# Swapping side chains in a nanobody against ribosomal protein eL33

The target is the archaeal large ribosomal subunit protein eL33: MEGIIKNYRRGRHTQNVRQAIIKVPNVKTKAQAFGLVGKKVRYTTSSGKIISGKIVDAHGDTGAVRAIFEKGLPGQAIGAKVEISE

The starting nanobody, numbered sequentially along its chain: QVQLVESGGGLVQPGGSLRLSCVASGFTDSDYVQNWFRQAPGKEREFVAGVRNALDVTYYADSVKGRFTVSRDDAKNTVYLQMNSLKPEDTGVYYCKRLWLPSLPSLWGQGTQVTVSS

Backbone model:
């Protein structure tokens, strides 16, 4: 499944911060979002490099999740798709 | 190595109770999220309940809320699922899944069968 990176946790000048909020289609409740914890996320850069991470928590009450990536995300990751898989 | 082992499944009558255990071993991170999932025959695996250790926050699927309770014994590295007022629709293989923080490994247990039937 796919998600969309909405923002980083601390704003634009912390763009290499490893944490991001991801909106996931068809996930609408906090319990559904929490069920995604532990799934892998993969952001593909424009050069084809993969930055991997994991979903670690639900965010808010409408189905968003928070993920921690192994490396800081670049600024262009905001608004980009990520792959979510087991 | 690193393992999650579920136990406590079995055959129980409707209205009965079971307590499942999930014992983690082989990894030393002290913070984690652990979820319980179940899979009925012919259905997809579904979220049941979970806990975030560091925040002591629990979540439950609507279908089990009020009947199931997650608890922890960190000295034994064990998370429990207390299942009360069991119904036939609770039948399935129950799995634990744990994410360790901050290093982020995740792992599934092998599952334990729960059957609720007269």
């Amino acid at each position: 499944m796919e998600g969309i990176i909405k923002n980083y946790r601390r704003g634009r000048h912390t763009q290499n911060v490893r944490q991001a909020i991801i909106k996931v289609p068809n996930v609408k409740t906090k319990a559904q979002a929490f069920g995604l914890v532990g799934k892998k996320v993969r952001y593909t850069t424009s050069s084809g490099k993969i930055i991997s991470g994991k979903i670690v928590d639900a965010h808010g009450d409408t189905g968003a999740v928070r993920a921690i990536f192994e490396k800081g995300l670049p600024g262009q990751a905001i608004g980009a798709k990520v792959e979510i898989s087991e | 190595q690193v393992q999650l082992v579920e136990s406590g499944g079995g055959l129980v009558q409707p209205g009965g109770s079971l307590r499942l255990s999930c014992v983690a071993s082989g990894f030393t991170d002290s913070d984690y999220v652990q979820n319980w999932f179940r899979q009925a025959p012919g259905k997809e695996r579904e979220f049941v309940a979970g806990v975030r250790n560091a925040l002591d926050v629990t979540y439950y699927a609507d279908s089990v809320k009020g009947r199931f309770t997650v608890s922890r014994d960190d000295a034994k590295n064990t998370v429990y699922l207390q299942m009360n007022s069991l119904k036939p629709e609770d039948t399935g293989v129950y799995y634990c899944k744990r994410l360790w923080l901050p290093s982020l490994p995740s792992l599934w247990g092998q599952g334990t069968q729960v059957t609720v039937s007269s």

All structures here are computed, and every binding outcome is a prediction drawn from them rather than a measurement.

## Step 1: L99Y

Problem: What does L99Y do in CDR3?

Solution: The modelled interaction gets much weaker. Leucine rests against target V37, G38 and V56, whereas the tyrosine variant has no reliable placement. A larger ring with a polar tip probably fits this nonpolar patch poorly.

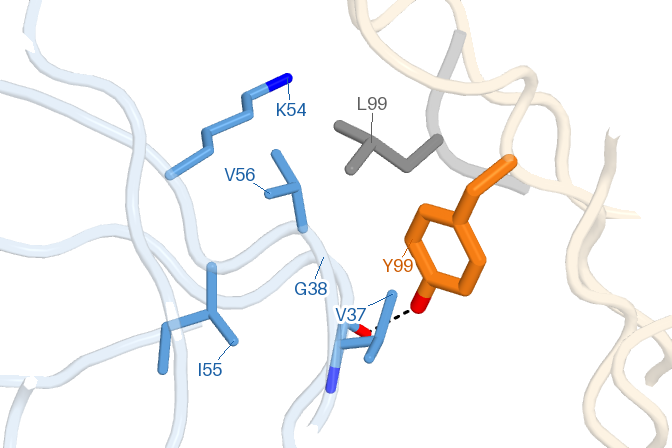
L99Y beside target V37, G38, K54, I55 and V56, with the old side chain gray, the new one orange and target residues blue. In every panel, a dashed line is a polar contact in that particular model; some don't hold up in repeat predictions, and the text doesn't count them.

## Step 2: V51I/S106R

Problem: How does V51I/S106R compare with the starting design?

Solution: It greatly weakens the modelled interaction, leaving the pose uncertain. Binder V51 only grazes target F34, while S106 hydrogen-bonds to target K54 and the G38 backbone. Arginine might crowd or repel that lysine, but either swap could be responsible.

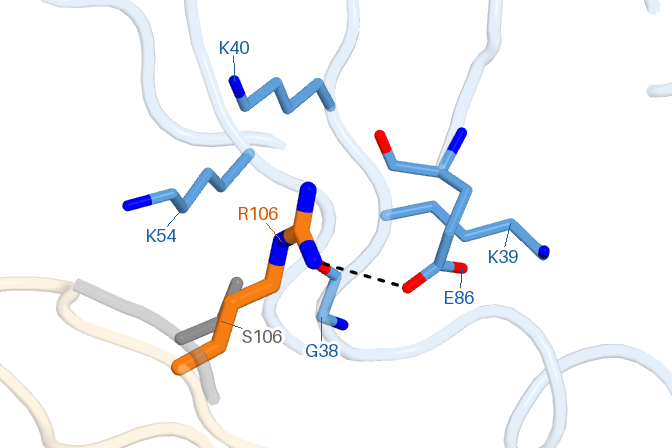
S106R with target G38, K39, K40, K54 and E86.

## Step 3: S30G/Q34T

Problem: What comes of S30G/Q34T in CDR1?

Solution: The modelled interaction gets stronger, and this design becomes the incumbent. Neither position touches the target consistently before or after, so contacts do not explain the gain. The loop may settle differently, and both swaps carry forward with the credit undivided.

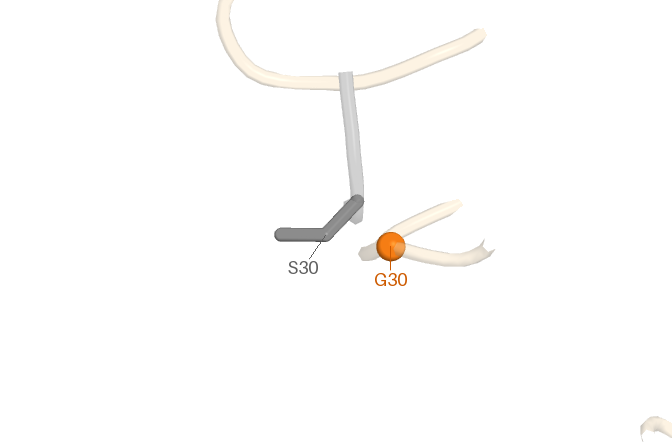
S30G, with no target residue near enough to draw.

## Step 4: G50T

Problem: How does the incumbent respond to G50T in CDR2?

Solution: Its modelled interaction weakens. Threonine lies against target F34, which glycine only brushes, but binder V33 and N35 lose their packing with that ring. The added side chain seems to displace more useful contacts than it supplies.

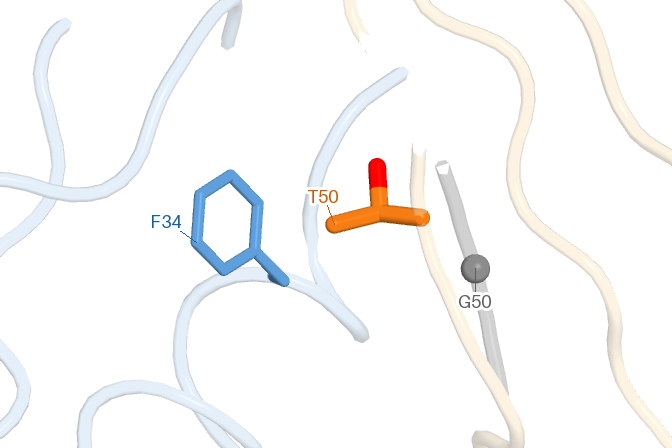
G50T next to target F34.

## Step 5: R52H

Problem: What follows from R52H, also in CDR2?

Solution: A far weaker modelled interaction results, with no dependable pose. In the incumbent, arginine leans on target F34 and forms a salt bridge with D57, despite the like charge of target R66 nearby. Histidine, shorter and mostly neutral, probably cannot do both jobs.

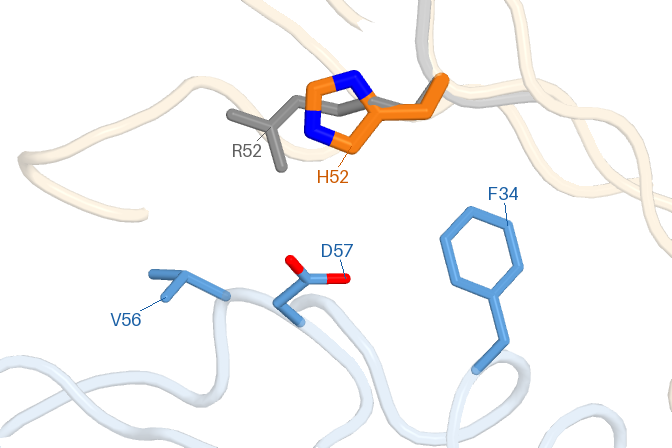
R52H laid onto the incumbent's pose, with target F34, V56 and D57.

## Step 6: L101P/S106D

Problem: How does the CDR3 pair L101P/S106D fare?

Solution: The modelled interaction weakens sharply. Binder L101 contacts target V56 and S106 hydrogen-bonds to target K54, but the variant cannot be placed with confidence. Aspartate could in principle pair with the lysine, though the accompanying proline obscures its effect.

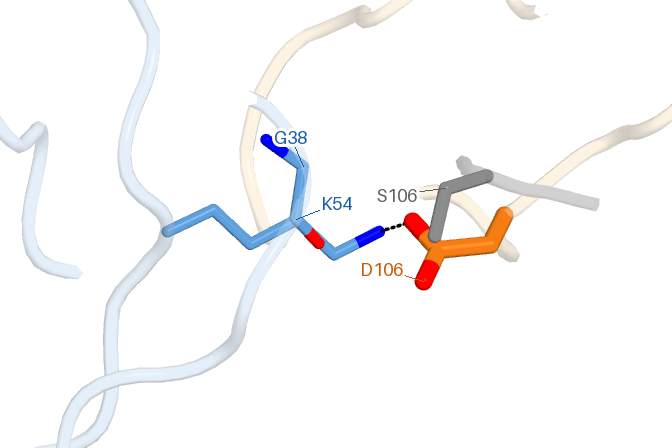
S106D with target G38 and K54.

## Step 7: L101P

Problem: What does L101P do alone?

Solution: The modelled interaction is again much weaker, and the pose unresolved. Proline replaces the leucine touching target V56 and restricts the backbone, which may distort CDR3. This swap could account for the previous loss, leaving aspartate's effect unknown.

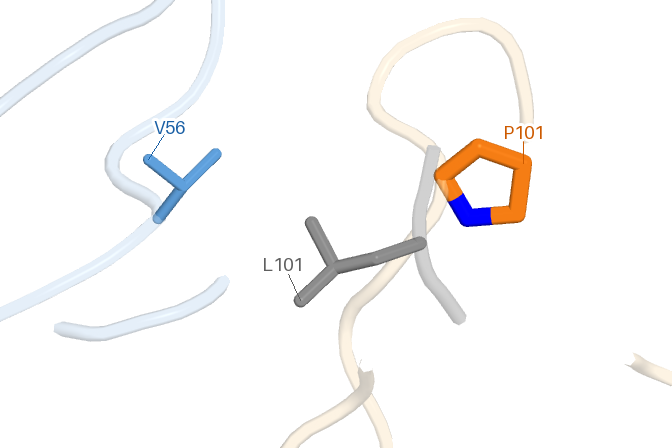
L101P laid onto the incumbent's pose, beside target V56.

## Step 8: K97N

Problem: What happens with K97N at the base of CDR3?

Solution: The modelled interaction becomes far weaker, and no clear arrangement emerges. Lysine runs along target G38 and makes a salt bridge with E86. Asparagine is polar, but probably lacks the reach and charge needed here.

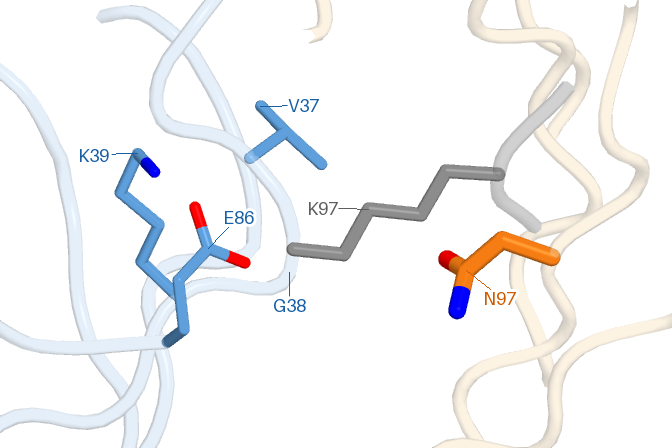
K97N among target V37, G38, K39 and E86.

## Step 9: K97I

Problem: And what about K97I?

Solution: This too leaves the modelled interaction much weaker and the pose in doubt. Isoleucine offers nonpolar surface but no charge for target E86. Together, the two substitutions suggest that lysine's long, positively tipped chain matters.

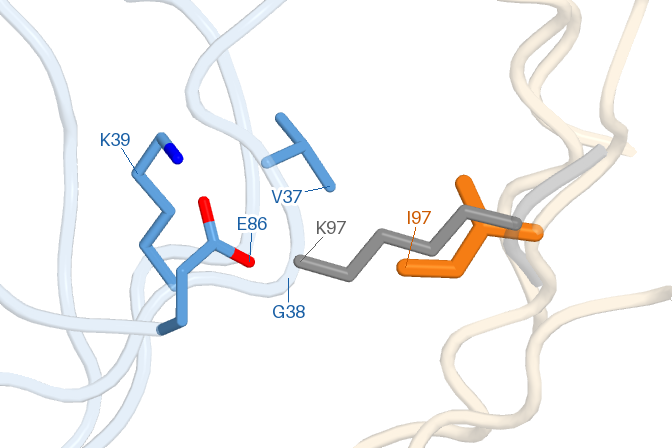
K97I among target V37, G38, K39 and E86.

## Step 10: L99G

Problem: What is the effect of L99G?

Solution: The modelled interaction weakens greatly, without a trustworthy placement. Glycine removes the side chain covering target V37, G38 and V56 and may loosen the loop. Since tyrosine also fares badly, the site appears to suit a medium-sized aliphatic group.

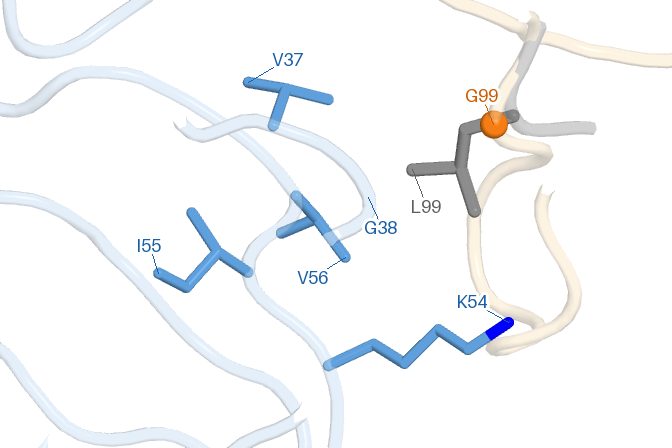
L99G laid onto the incumbent's pose, with target V37, G38, K54, I55 and V56.

## Step 11: Y59L/L101I

Problem: Where does Y59L/L101I leave the design?

Solution: It ends up with a much weaker modelled interaction and an unsettled pose. Binder Y59 in CDR2 spans helical target residues K30, A31 and F34, while L101 meets target V56. Losing the broad ring or moving the side-chain branch could each spoil the fit.

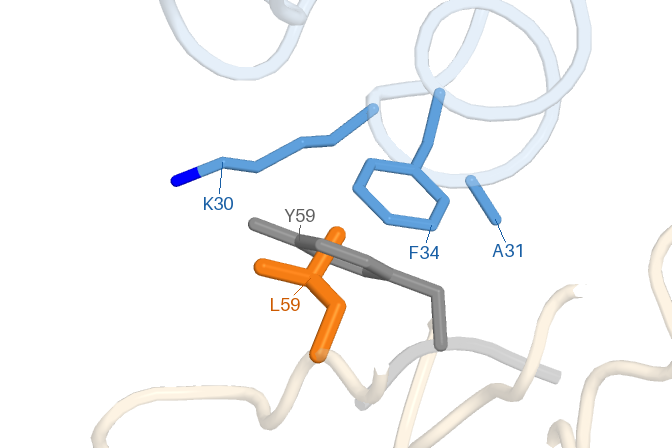
Y59L with target K30, A31 and F34.

## Step 12: S106V

Problem: What does S106V do in CDR3?

Solution: It strengthens the modelled interaction and joins the incumbent. Serine's hydrogen bond to target K54 gives way to valine nestling against K54 and G38. Binder K97 gains a hydrogen bond to the target V37 backbone, while L99 loses contact with G38. Lysine has a nonpolar stem, and covering it plausibly repays the lost bond.

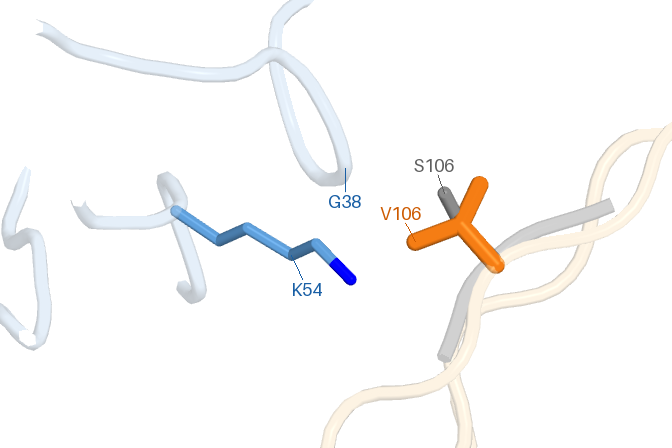
S106V beside target G38 and K54.

## Step 13: R52H/A54V

Problem: How does R52H/A54V compare with the new incumbent?

Solution: The modelled interaction is far weaker, with no secure pose. Binder A54 has no lasting target contact, and valine there does not rescue the histidine variant. Losing arginine's contacts with target F34 and D57 remains the likely cause.

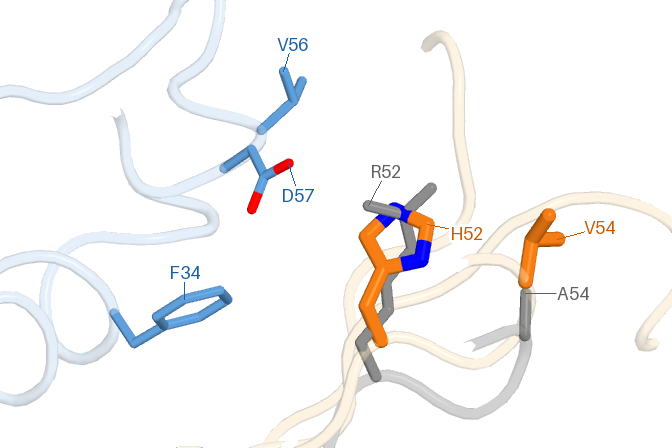
R52H/A54V with target F34, V56 and D57.

## Step 14: R52H/P102R

Problem: What about R52H/P102R?

Solution: Once more the modelled interaction weakens steeply and the placement is unclear. Binder P102 in CDR3 makes no consistent target contact. An arginine there evidently does not make up for the one removed beside target D57, though its own effect is not isolated.

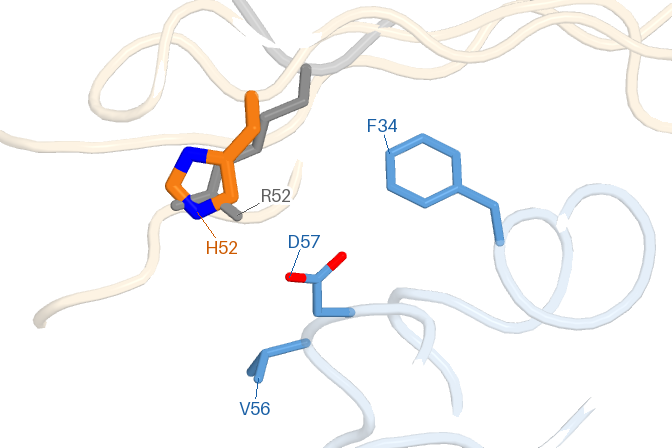
R52H beside target F34, V56 and D57.

## Step 15: L99Q/L104I

Problem: How does CDR3 take L99Q/L104I?

Solution: The modelled interaction gets much weaker, and the complex is poorly defined. Binder L99 covers target V37 and V56, while L104 touches target I68 and hydrogen-bonds through its backbone to K54. A polar amide between valines or altered branching beside I68 might be to blame.

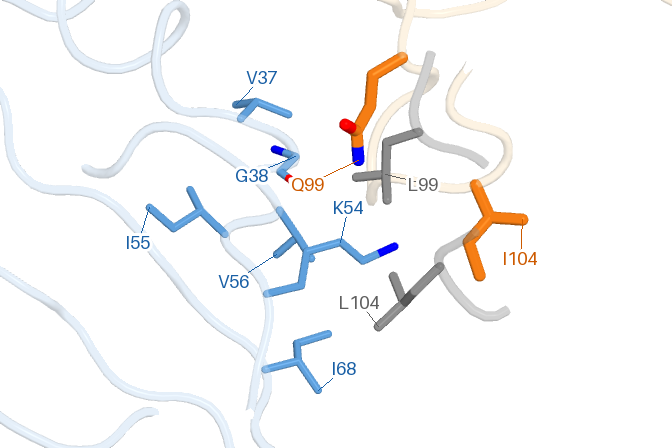
L99Q/L104I with target V37, G38, K54, I55, V56 and I68.

## Step 16: L55K

Problem: What changes with L55K in CDR2?

Solution: The modelled interaction stays about the same, so the incumbent keeps leucine, which has no regular target contact. Lysine gains a salt bridge with target D57 but also approaches the positive R66. Attraction and repulsion may roughly cancel.

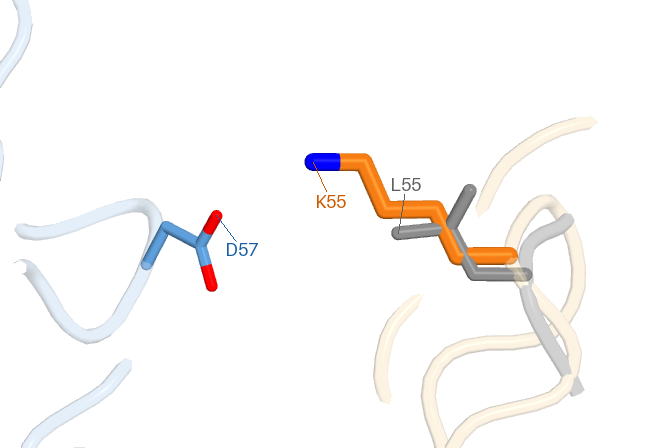
L55K near target D57.

## Step 17: V51F/V106Q

Problem: What results from V51F/V106Q?

Solution: A large weakening of the modelled interaction follows, with no convincing pose. Binder V51 scarcely reaches target F34, so a bulky ring there might mainly disturb the nanobody itself. Glutamine also replaces the compact valine against target G38 and K54, and the two effects cannot be separated.

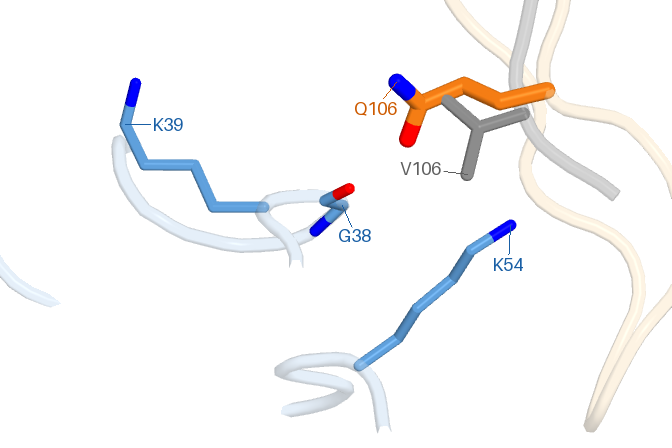
V106Q with target G38, K39 and K54.

## Step 18: R52Y

Problem: How does R52Y fare?

Solution: The modelled interaction becomes much weaker, and the pose is indeterminate. Tyrosine could in principle lie against target F34, but it cannot form a salt bridge with D57. As with histidine, a ring seems a poor substitute for arginine's flexible, charged chain.

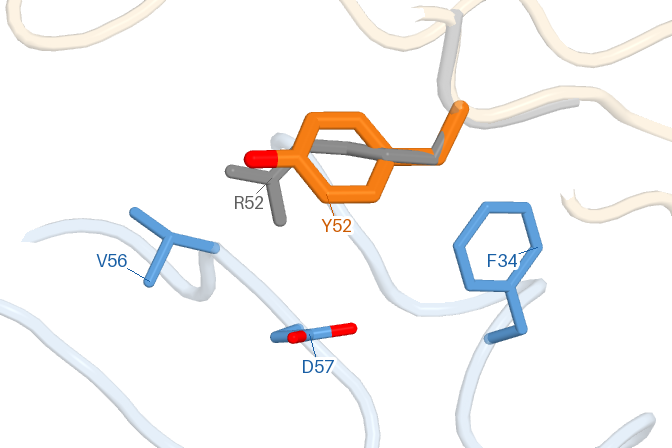
R52Y laid onto the incumbent's pose, with target F34, V56 and D57.

## The final design and what eL33 wants

The best design carries S30G/Q34T/S106V and has a confidently modelled interface, with a predicted interaction far stronger than the starting nanobody's.

Final sequence: QVQLVESGGGLVQPGGSLRLSCVASGFTDGDYVTNWFRQAPGKEREFVAGVRNALDVTYYADSVKGRFTVSRDDAKNTVYLQMNSLKPEDTGVYYCKRLWLPSLPVLWGQGTQVTVSS

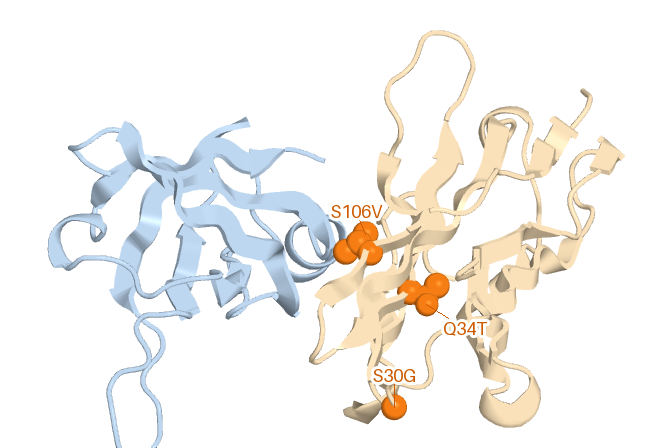
The final complex, with the target pale blue, the binder pale orange and side chains that differ from the start as orange spheres.

The predictions favor close packing around target F34, supplied by binder V33, N35, F47, R52 and Y59, with a small glycine at binder position 50 leaving room. On the neighboring surface they favor aliphatic side chains: L99 against target V37 and V56, L104 against I68, and V106 against G38 and K54. Binder G30 and T34 help as a pair, apparently indirectly.

They also favor long, positive side chains at two binder positions, R52 for target D57 and K97 for target E86, which also receives a hydrogen bond from framework W108. A further positive charge at binder position 55, near target R66, brings no clear predicted gain.

The modelled results argue against neutral replacements for binder R52 or K97, a much larger or smaller residue at 99, proline at 101 and added bulk at 50. Losses involving binder positions 51, 59 and 104, or charged and larger polar residues at 106, come only from paired swaps and are less certain warnings.